Interviewer: The target is an XRE family transcriptional regulator from Eubacteriales.

Target sequence: MALQKNLADSMAAIRTERKKSLSEFAEELSISRSSLQDILKGKSNPTLSTVELIAKQLEVDPLMLLSCSKSEMHATVYLAHLLDWFQQLSIEQQQEFAAAVDTLFAILIGHKKEGKL

Starting antibody Fv, with VH and VL each numbered sequentially: VH: EVQLVQSGPELKKPGASVKVSCKASGYTFTSKGLNWVRQAPGQGLEWMGWIHVGTGAITYADDFKGRFVFSLDTSVSTAYLQISSLKAEDTAVYYCERTGSFDNWGQGTLVTVSS VL: DIQVTQSPSSLSASVGDRVTITCITSTDIKYFLNWYQQKPGKVPKLLISGADTLQPGVPSRFSGSGSGTDFTLTISSLQPEDVATYYCLQNNEDPDTFGQGTKVEIK

Co-folded model of the target and the binder:
Amino acid sequence: MALQKNLADSMAAIRTERKKSLSEFAEELSISRSSLQDILKGKSNPTLSTVELIAKQLEVDPLMLLSCSKSEMHATVYLAHLLDWFQQLSIEQQQEFAAAVDTLFAILIGHKKEGKL
Amino acid sequence: EVQLVQSGPELKKPGASVKVSCKASGYTFTSKGLNWVRQAPGQGLEWMGWIHVGTGAITYADDFKGRFVFSLDTSVSTAYLQISSLKAEDTAVYYCERTGSFDNWGQGTLVTVSS
Amino acid sequence: DIQVTQSPSSLSASVGDRVTITCITSTDIKYFLNWYQQKPGKVPKLLISGADTLQPGVPSRFSGSGSGTDFTLTISSLQPEDVATYYCLQNNEDPDTFGQGTKVEIK
Repeated sequence: MALQKNLADSMAAIRTERKKSLSEFAEELSISRSSLQDILKGKSNPTLSTVELIAKQLEVDPLMLLSCSKSEMHATVYLAHLLDWFQQLSIEQQQEFAAAVDTLFAILIGHKKEGKL
Repeated sequence: EVQLVQSGPELKKPGASVKVSCKASGYTFTSKGLNWVRQAPGQGLEWMGWIHVGTGAITYADDFKGRFVFSLDTSVSTAYLQISSLKAEDTAVYYCERTGSFDNWGQGTLVTVSS
Repeated sequence: DIQVTQSPSSLSASVGDRVTITCITSTDIKYFLNWYQQKPGKVPKLLISGADTLQPGVPSRFSGSGSGTDFTLTISSLQPEDVATYYCLQNNEDPDTFGQGTKVEIK
């Protein structure tokens, strides 16, 4: 279950970075030791409300907890941020950005056709 | 100043019950959990379990599931350890200890079980 | 349950000696190991938290090191007041687990 694994890995990384024992982290999150251990082992399927409570107590974005593992960082969060920023651009700037992206893909496709890549 | 003050020594016969108290002061009682730790005479430390004072959630170590019961009275900032059907091997000092990087131990309560 | 094996079970050393106590765990516990000192007739006292974090008021001759499965408490220059039993505790996984203890004496 990818979301359960992502939650487990994100919470384990935060716990390690903050140097919290199992009991200390359970207290911080206002959950039981058994619930926390099940989450950390990827064995729990908590409700969205539970994930939001955990995120609130950790002072992090709930989507950050669900989006990727420590070792499998995806660009999804960065792309979502870029999309928010992109939507704030004028239509002319959006068109310039899209054209630049098209140019980069054309360069890459050209190298692939030559068999250099 | 954080303090954990435990009830005094107990002398009991096998089959009786005992209730050890641990009164907390100097902090918000519901903000931190408590550990219970046992030490038999001449022996090492043994973790008995933990209670989340804010939620009332309890974890017992396997050897302490059954006759050992943790409880709370938040109105007087006190945690309790109750031991039923006392056995001679329950003879030990029982400590309460506040969870976390804060090092606060109760003074210990000697429970002696003898015929 | 995580096994915590503490060694040696006892040692005797002279004042000024470097003393090393080890704890080995059956699984990776990251940094989540504490060191406690218990002097005869006294309650336990936390010396080191998180494998290497010296607690306020603890003399600097005490240090902790290690991560994963191998951990060490070091007393750089043993003093008479260091006569005690030392315990490690893993608090990474339920249940918390103490080592068996190391009794330190002066020759």

All structures and binding outcomes here are computed, not measured.

In VL N91S, the original CDR-L3 asparagine rests against target S21 and shares a backbone hydrogen bond with L22. Is this variant worse at binding than the starting design?

Designer: Yes, it is predicted to be worse, so the start remains the incumbent. Serine keeps the L22 bond and adds a backbone bond to target R15, while VH H52 gains contact with target S30. However, serine no longer packs against S21, probably because it is too short.

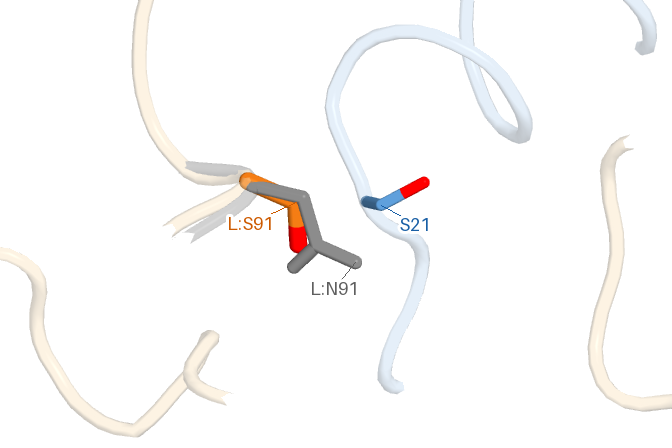
VL N91S beside target S21, with the old side chain gray, the new one orange and the target blue. Dashes in these pictures mark polar contacts in a single prediction; only those that persist from model to model count as bonds in the text.

Interviewer: VH T99R/VL N91V replaces that asparagine and a CDR-H3 threonine that touches target S23, E24 and E27, hydrogen-bonding to E27. Does binding drop?

Designer: Yes, predicted binding drops sharply, and no reliable pose emerges. Arginine may be too bulky despite the nearby glutamates, but neither substitution can be blamed alone.

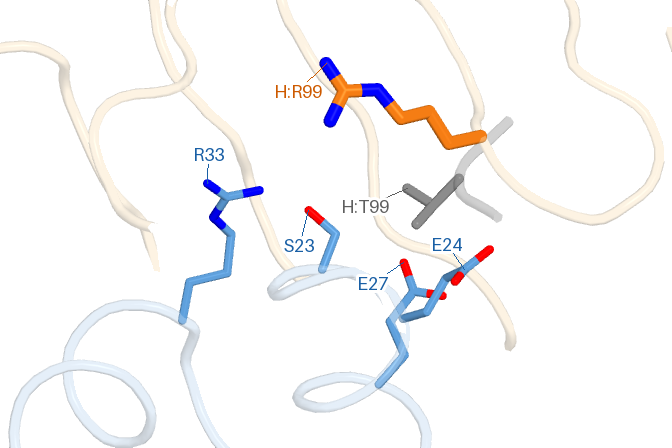
VH T99R with target S23, E24, E27 and R33.

Interviewer: VL E93 forms a salt bridge with target K41. VL D94 lies against target R33, pairs with its charge and makes a backbone hydrogen bond to Q37. How does binding shift, if at all, with VL E93Q/D94M?

Designer: It shifts far downward in the prediction, leaving the binder's placement uncertain. Removing negative charges that face basic target residues is the likely cause, though the two effects cannot be separated.

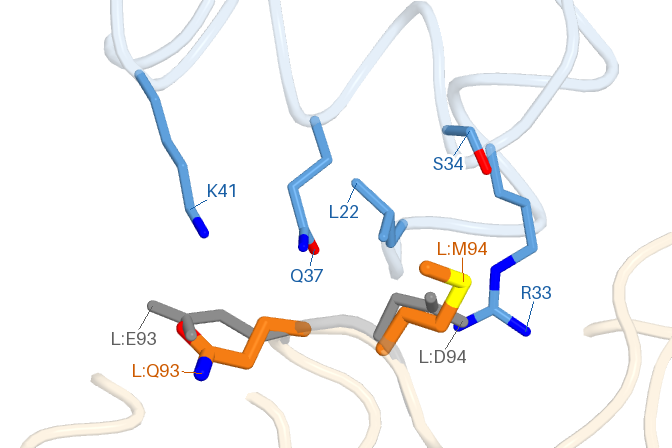
VL E93Q/D94M with target L22, R33, S34, Q37 and K41.

Interviewer: VH G33, in CDR-H1, hydrogen-bonds through its backbone to target E27. With VH G33R, should we expect the binder to improve?

Designer: No, expect a large decline. There is no dependable structure to inspect, but I suspect E27 approaches this backbone too closely to leave room for arginine.

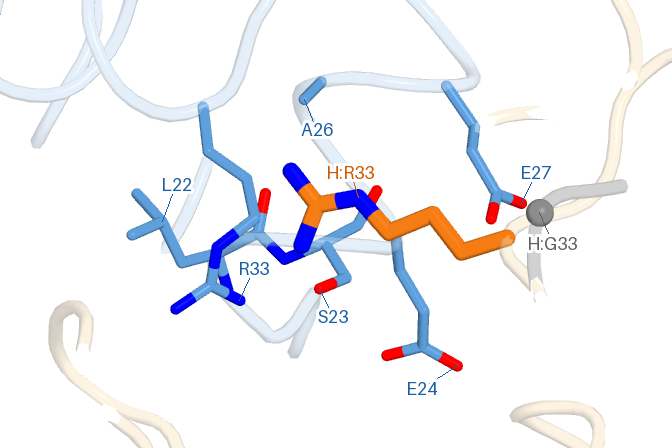
VH G33R laid onto the earlier design's pose, near target S23, E24, A26 and E27.

Interviewer: VL P95, in CDR-L3, only grazes target R33. What is the expected outcome of VL P95R relative to the incumbent?

Designer: Likely much impaired, with no convincing bound arrangement. Proline may shape the loop so that VL D94 and D96 both meet target R33, and an added positive charge could also repel that residue.

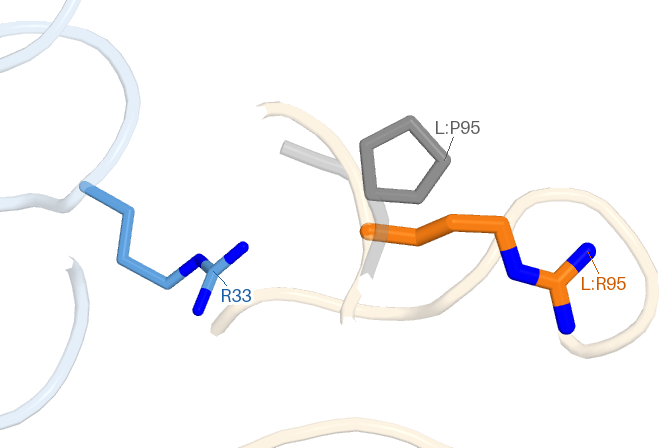
VL P95R beside target R33.

Interviewer: VH A57, in CDR-H2, touches target S32, while VL N92 makes backbone and side-chain hydrogen bonds to target R15. Is the VH A57S/VL N92D variant worse than the incumbent?

Designer: No, it is predicted to be better, and both substitutions carry forward. Serine still touches S32, and aspartate keeps the backbone bond while forming a salt bridge with R15. That charge pairing is a plausible explanation, but neither substitution is tested alone.

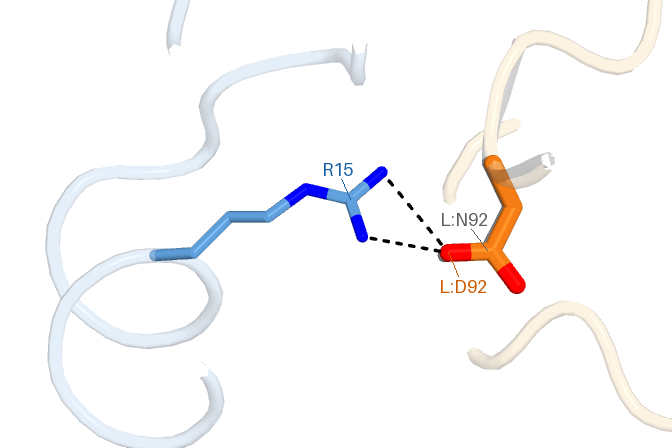
VL N92D beside target R15.

Interviewer: Judge VH G33P, which replaces the glycine whose backbone bonds to target E27. Does binding drop?

Designer: Yes, modelled binding drops steeply. Proline touches E27 but has no backbone amide hydrogen to donate. VH W50 and T99 stop packing against E27, though W50 gains a hydrogen bond to target S23. Together with the arginine result, this suggests the position needs both a free amide and minimal bulk.

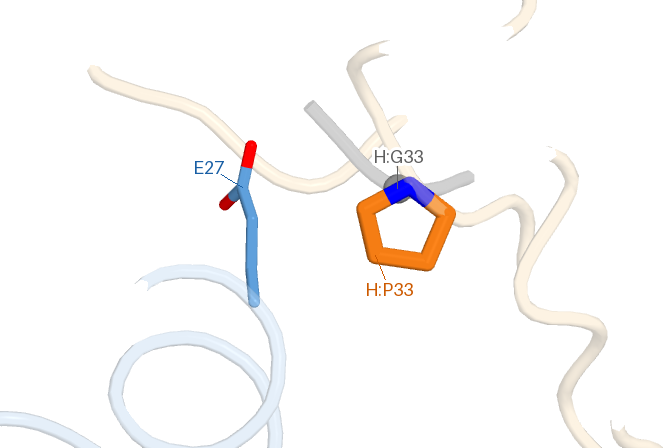
VH G33P beside target E27.

Interviewer: In this incumbent, VL N91 still contacts target S21 and the L22 backbone. Can you tell me how binding shifts, if at all, with VL N91S here?

Designer: It shifts downward again in the prediction. The L22 bond survives and VH W50 gains a hydrogen bond to target E27, but the S21 packing disappears. The same loss in both backgrounds suggests that this packing matters.

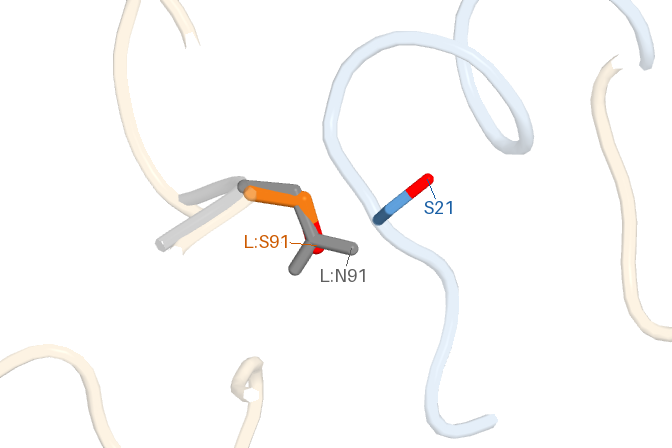
VL N91S next to target S21.

Interviewer: VH H52, in CDR-H2, sits against target E27. If we introduce VH H52Y, should we expect an improvement?

Designer: Yes, improvement is expected, and this becomes the incumbent. Tyrosine keeps the contact and hydrogen-bonds to the E27 backbone, probably thanks to its longer reach. VH W50 also gains packing with target A26 and a hydrogen bond to E27, while VH T99 loses contact with target S23.

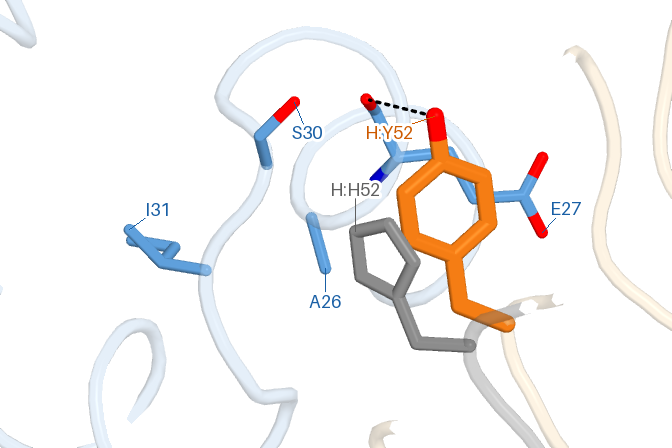
VH H52Y with target A26, E27, S30 and I31.

Interviewer: VH Y52Q exchanges that tyrosine, with its packing and hydrogen bond at target E27, for glutamine. Report the expected outcome.

Designer: Likely comparable to the incumbent, so tyrosine stays. Glutamine bonds to the backbone of target A26 and I31 instead, and VH T59 meets target R33. These gains may offset the hydrogen bonds to E27 that VH W50 and T99 lose.

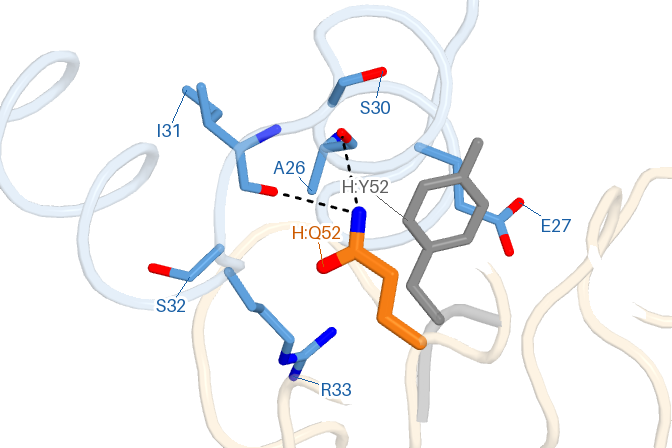
VH Y52Q with target A26, E27, S30, I31, S32 and R33.

Interviewer: VH Y52R replaces the same tyrosine beside target E27. Is this variant worse at binding than the incumbent?

Designer: Yes, it is predicted to be far worse. Arginine keeps the E27 interactions and adds a hydrogen bond to target S30. VH W50 loses its A26 packing and E27 bond, but that also happens with glutamine, so the contacts do not explain the decline. Perhaps positive charge is poorly tolerated here.

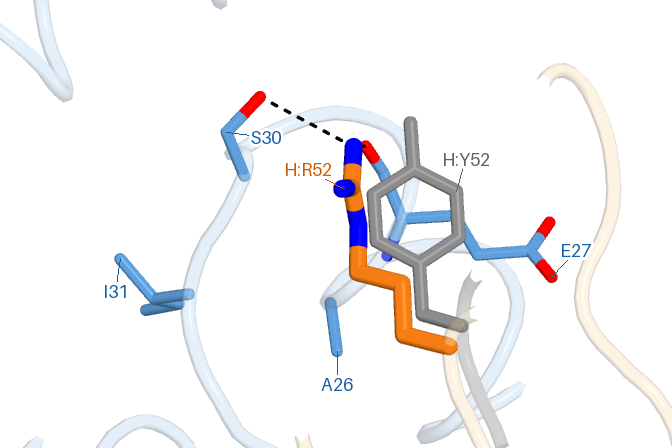
VH Y52R with target A26, E27, S30 and I31.

Interviewer: VL F32, in CDR-L1, lies against target R15, K19, K20 and S21. Judge VL F32K: does binding drop?

Designer: Yes, computed binding drops. Lysine touches R15 and K20 and hydrogen-bonds to target T16, but gives up K19 and S21. It also brings a positive charge close to R15, so repulsion may add to the cost of losing the ring.

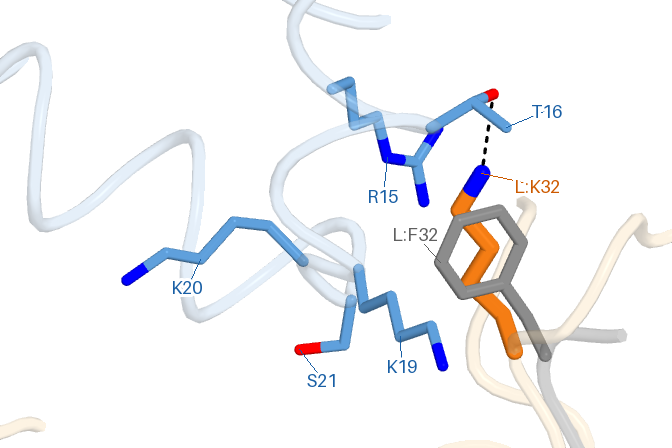
VL F32K with target R15, T16, K19, K20 and S21.

Interviewer: VH W50, in CDR-H2, spans target S23, A26, E27 and R33, and hydrogen-bonds to E27. Which way does binding shift, if at all, with VH W50L?

Designer: It is predicted to shift strongly downward. Leucine retains only the R33 contact. VH Y52 picks up target A26, S32 and R33 while losing its E27 backbone bond, which apparently cannot make up for the missing indole ring.

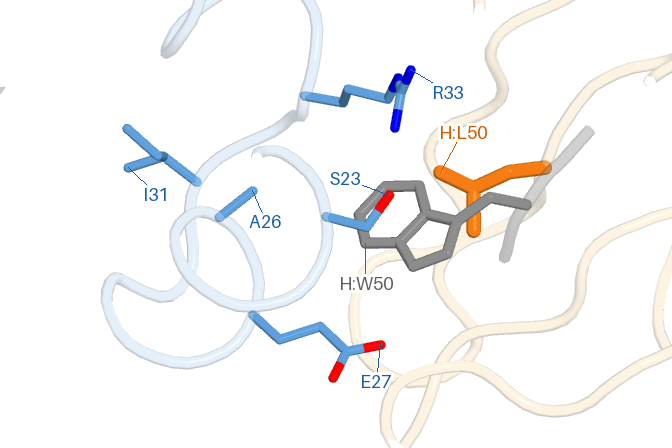
VH W50L with target S23, A26, E27, I31 and R33.

Interviewer: VH W50T puts a small polar residue where that tryptophan reaches across target S23, A26, E27 and R33. Should we expect the binder to improve?

Designer: No, expect a steep decline. Threonine also reaches only R33, although VL F32 gains contact with target T16. Neither smaller residue seems able to replace tryptophan's broad surface and its hydrogen bond.

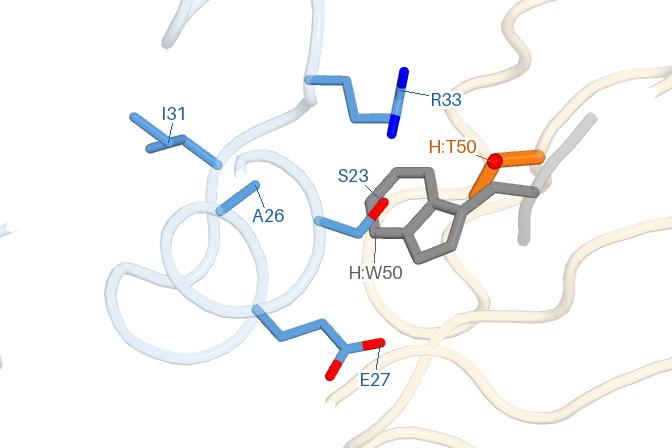
VH W50T with target S23, A26, E27, I31 and R33.

Interviewer: VL Y31, in CDR-L1, touches target T16 and K19 and hydrogen-bonds to the T16 backbone. Report the expected outcome of VL Y31I relative to the incumbent.

Designer: Likely improved, and it becomes the incumbent. Isoleucine keeps the packing without the hydrogen bond, and VL D52 forms a salt bridge with target K19. The smaller side chain may let that pair approach. Farther away, VH T59 gains target R33, VH S57 loses target S32 and VH Y52 loses its E27 backbone bond, so the cause may not be purely local.

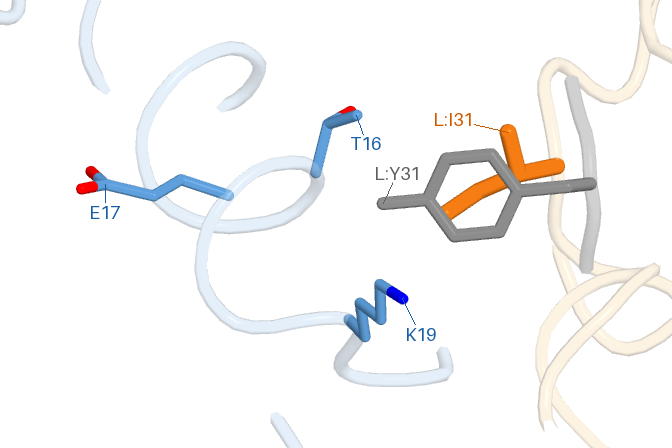
VL Y31I with target T16, E17 and K19.

Interviewer: VL F32 now covers target R15, T16, K19, K20 and S21. Does binding drop with VL F32I?

Designer: Yes, it is predicted to drop. Isoleucine keeps K19, K20 and S21 but misses R15 and T16, and VL I31 also loses T16. As with lysine, the likely shortfall is that it covers less of this patch than a flat aromatic ring does.

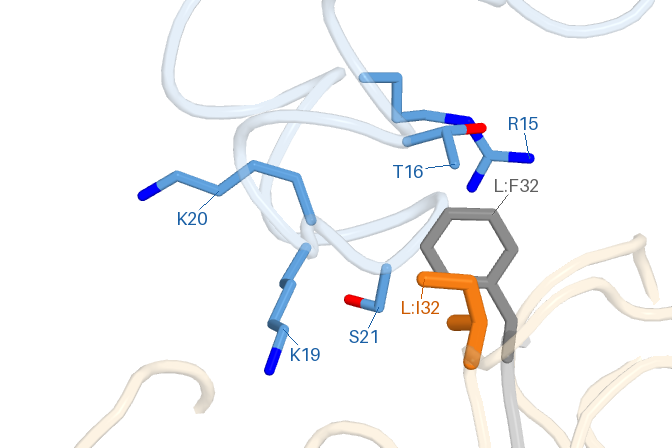
VL F32I with target R15, T16, K19, K20 and S21.

Interviewer: Which design is best overall?

Designer: The one carrying VH H52Y/A57S and VL Y31I/N92D. It is predicted to bind far better than the start, and its interface is modelled with confidence.

Final sequence: VH: EVQLVQSGPELKKPGASVKVSCKASGYTFTSKGLNWVRQAPGQGLEWMGWIYVGTGSITYADDFKGRFVFSLDTSVSTAYLQISSLKAEDTAVYYCERTGSFDNWGQGTLVTVSS VL: DIQVTQSPSSLSASVGDRVTITCITSTDIKIFLNWYQQKPGKVPKLLISGADTLQPGVPSRFSGSGSGTDFTLTISSLQPEDVATYYCLQNDEDPDTFGQGTKVEIK

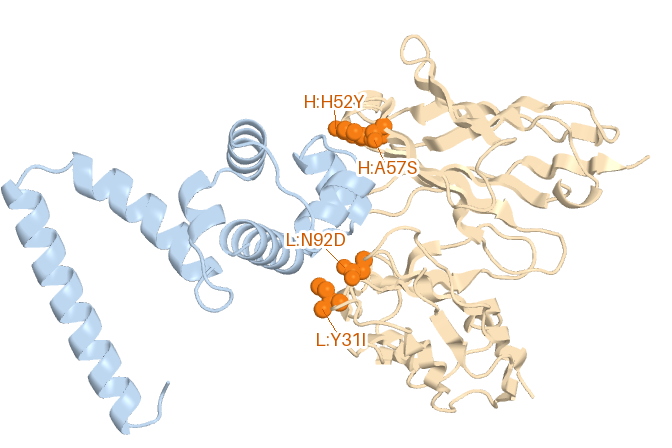
The whole final complex, with the target pale blue, the binder pale orange and the side chains that differ from the start as orange spheres.

Interviewer: What does this target want from a binder?

Designer: The predictions favor acidic side chains facing its basic ones: VL D92 at target R15, VL E93 at K41, VL D94 and D96 at R33, and VL D52 at K19. That advice rests on modelled contacts and paired substitutions, so each residue's share is uncertain.

They also favor broad aromatic rings at VH W50, across target S23, A26, E27 and R33, and at VL F32, over target R15 and the K19 to S21 loop. Beside that ring, VL position 31 does better with isoleucine than tyrosine, and VL N91 supplies a reach to target S21 that serine lacks.

Around target E27, they favor keeping VH G33 and probably VH T99, with a neutral hydrogen-bonding residue, tyrosine or glutamine, at VH position 52.

They argue against replacing the rings at VH W50 and VL F32, stripping acids from CDR-L3, or blocking the VH G33 amide. Added positive charge is also disfavored at the positions tried: every variant introducing arginine or lysine is predicted to bind worse, even beside the target's glutamates or at the lightly contacting VL P95.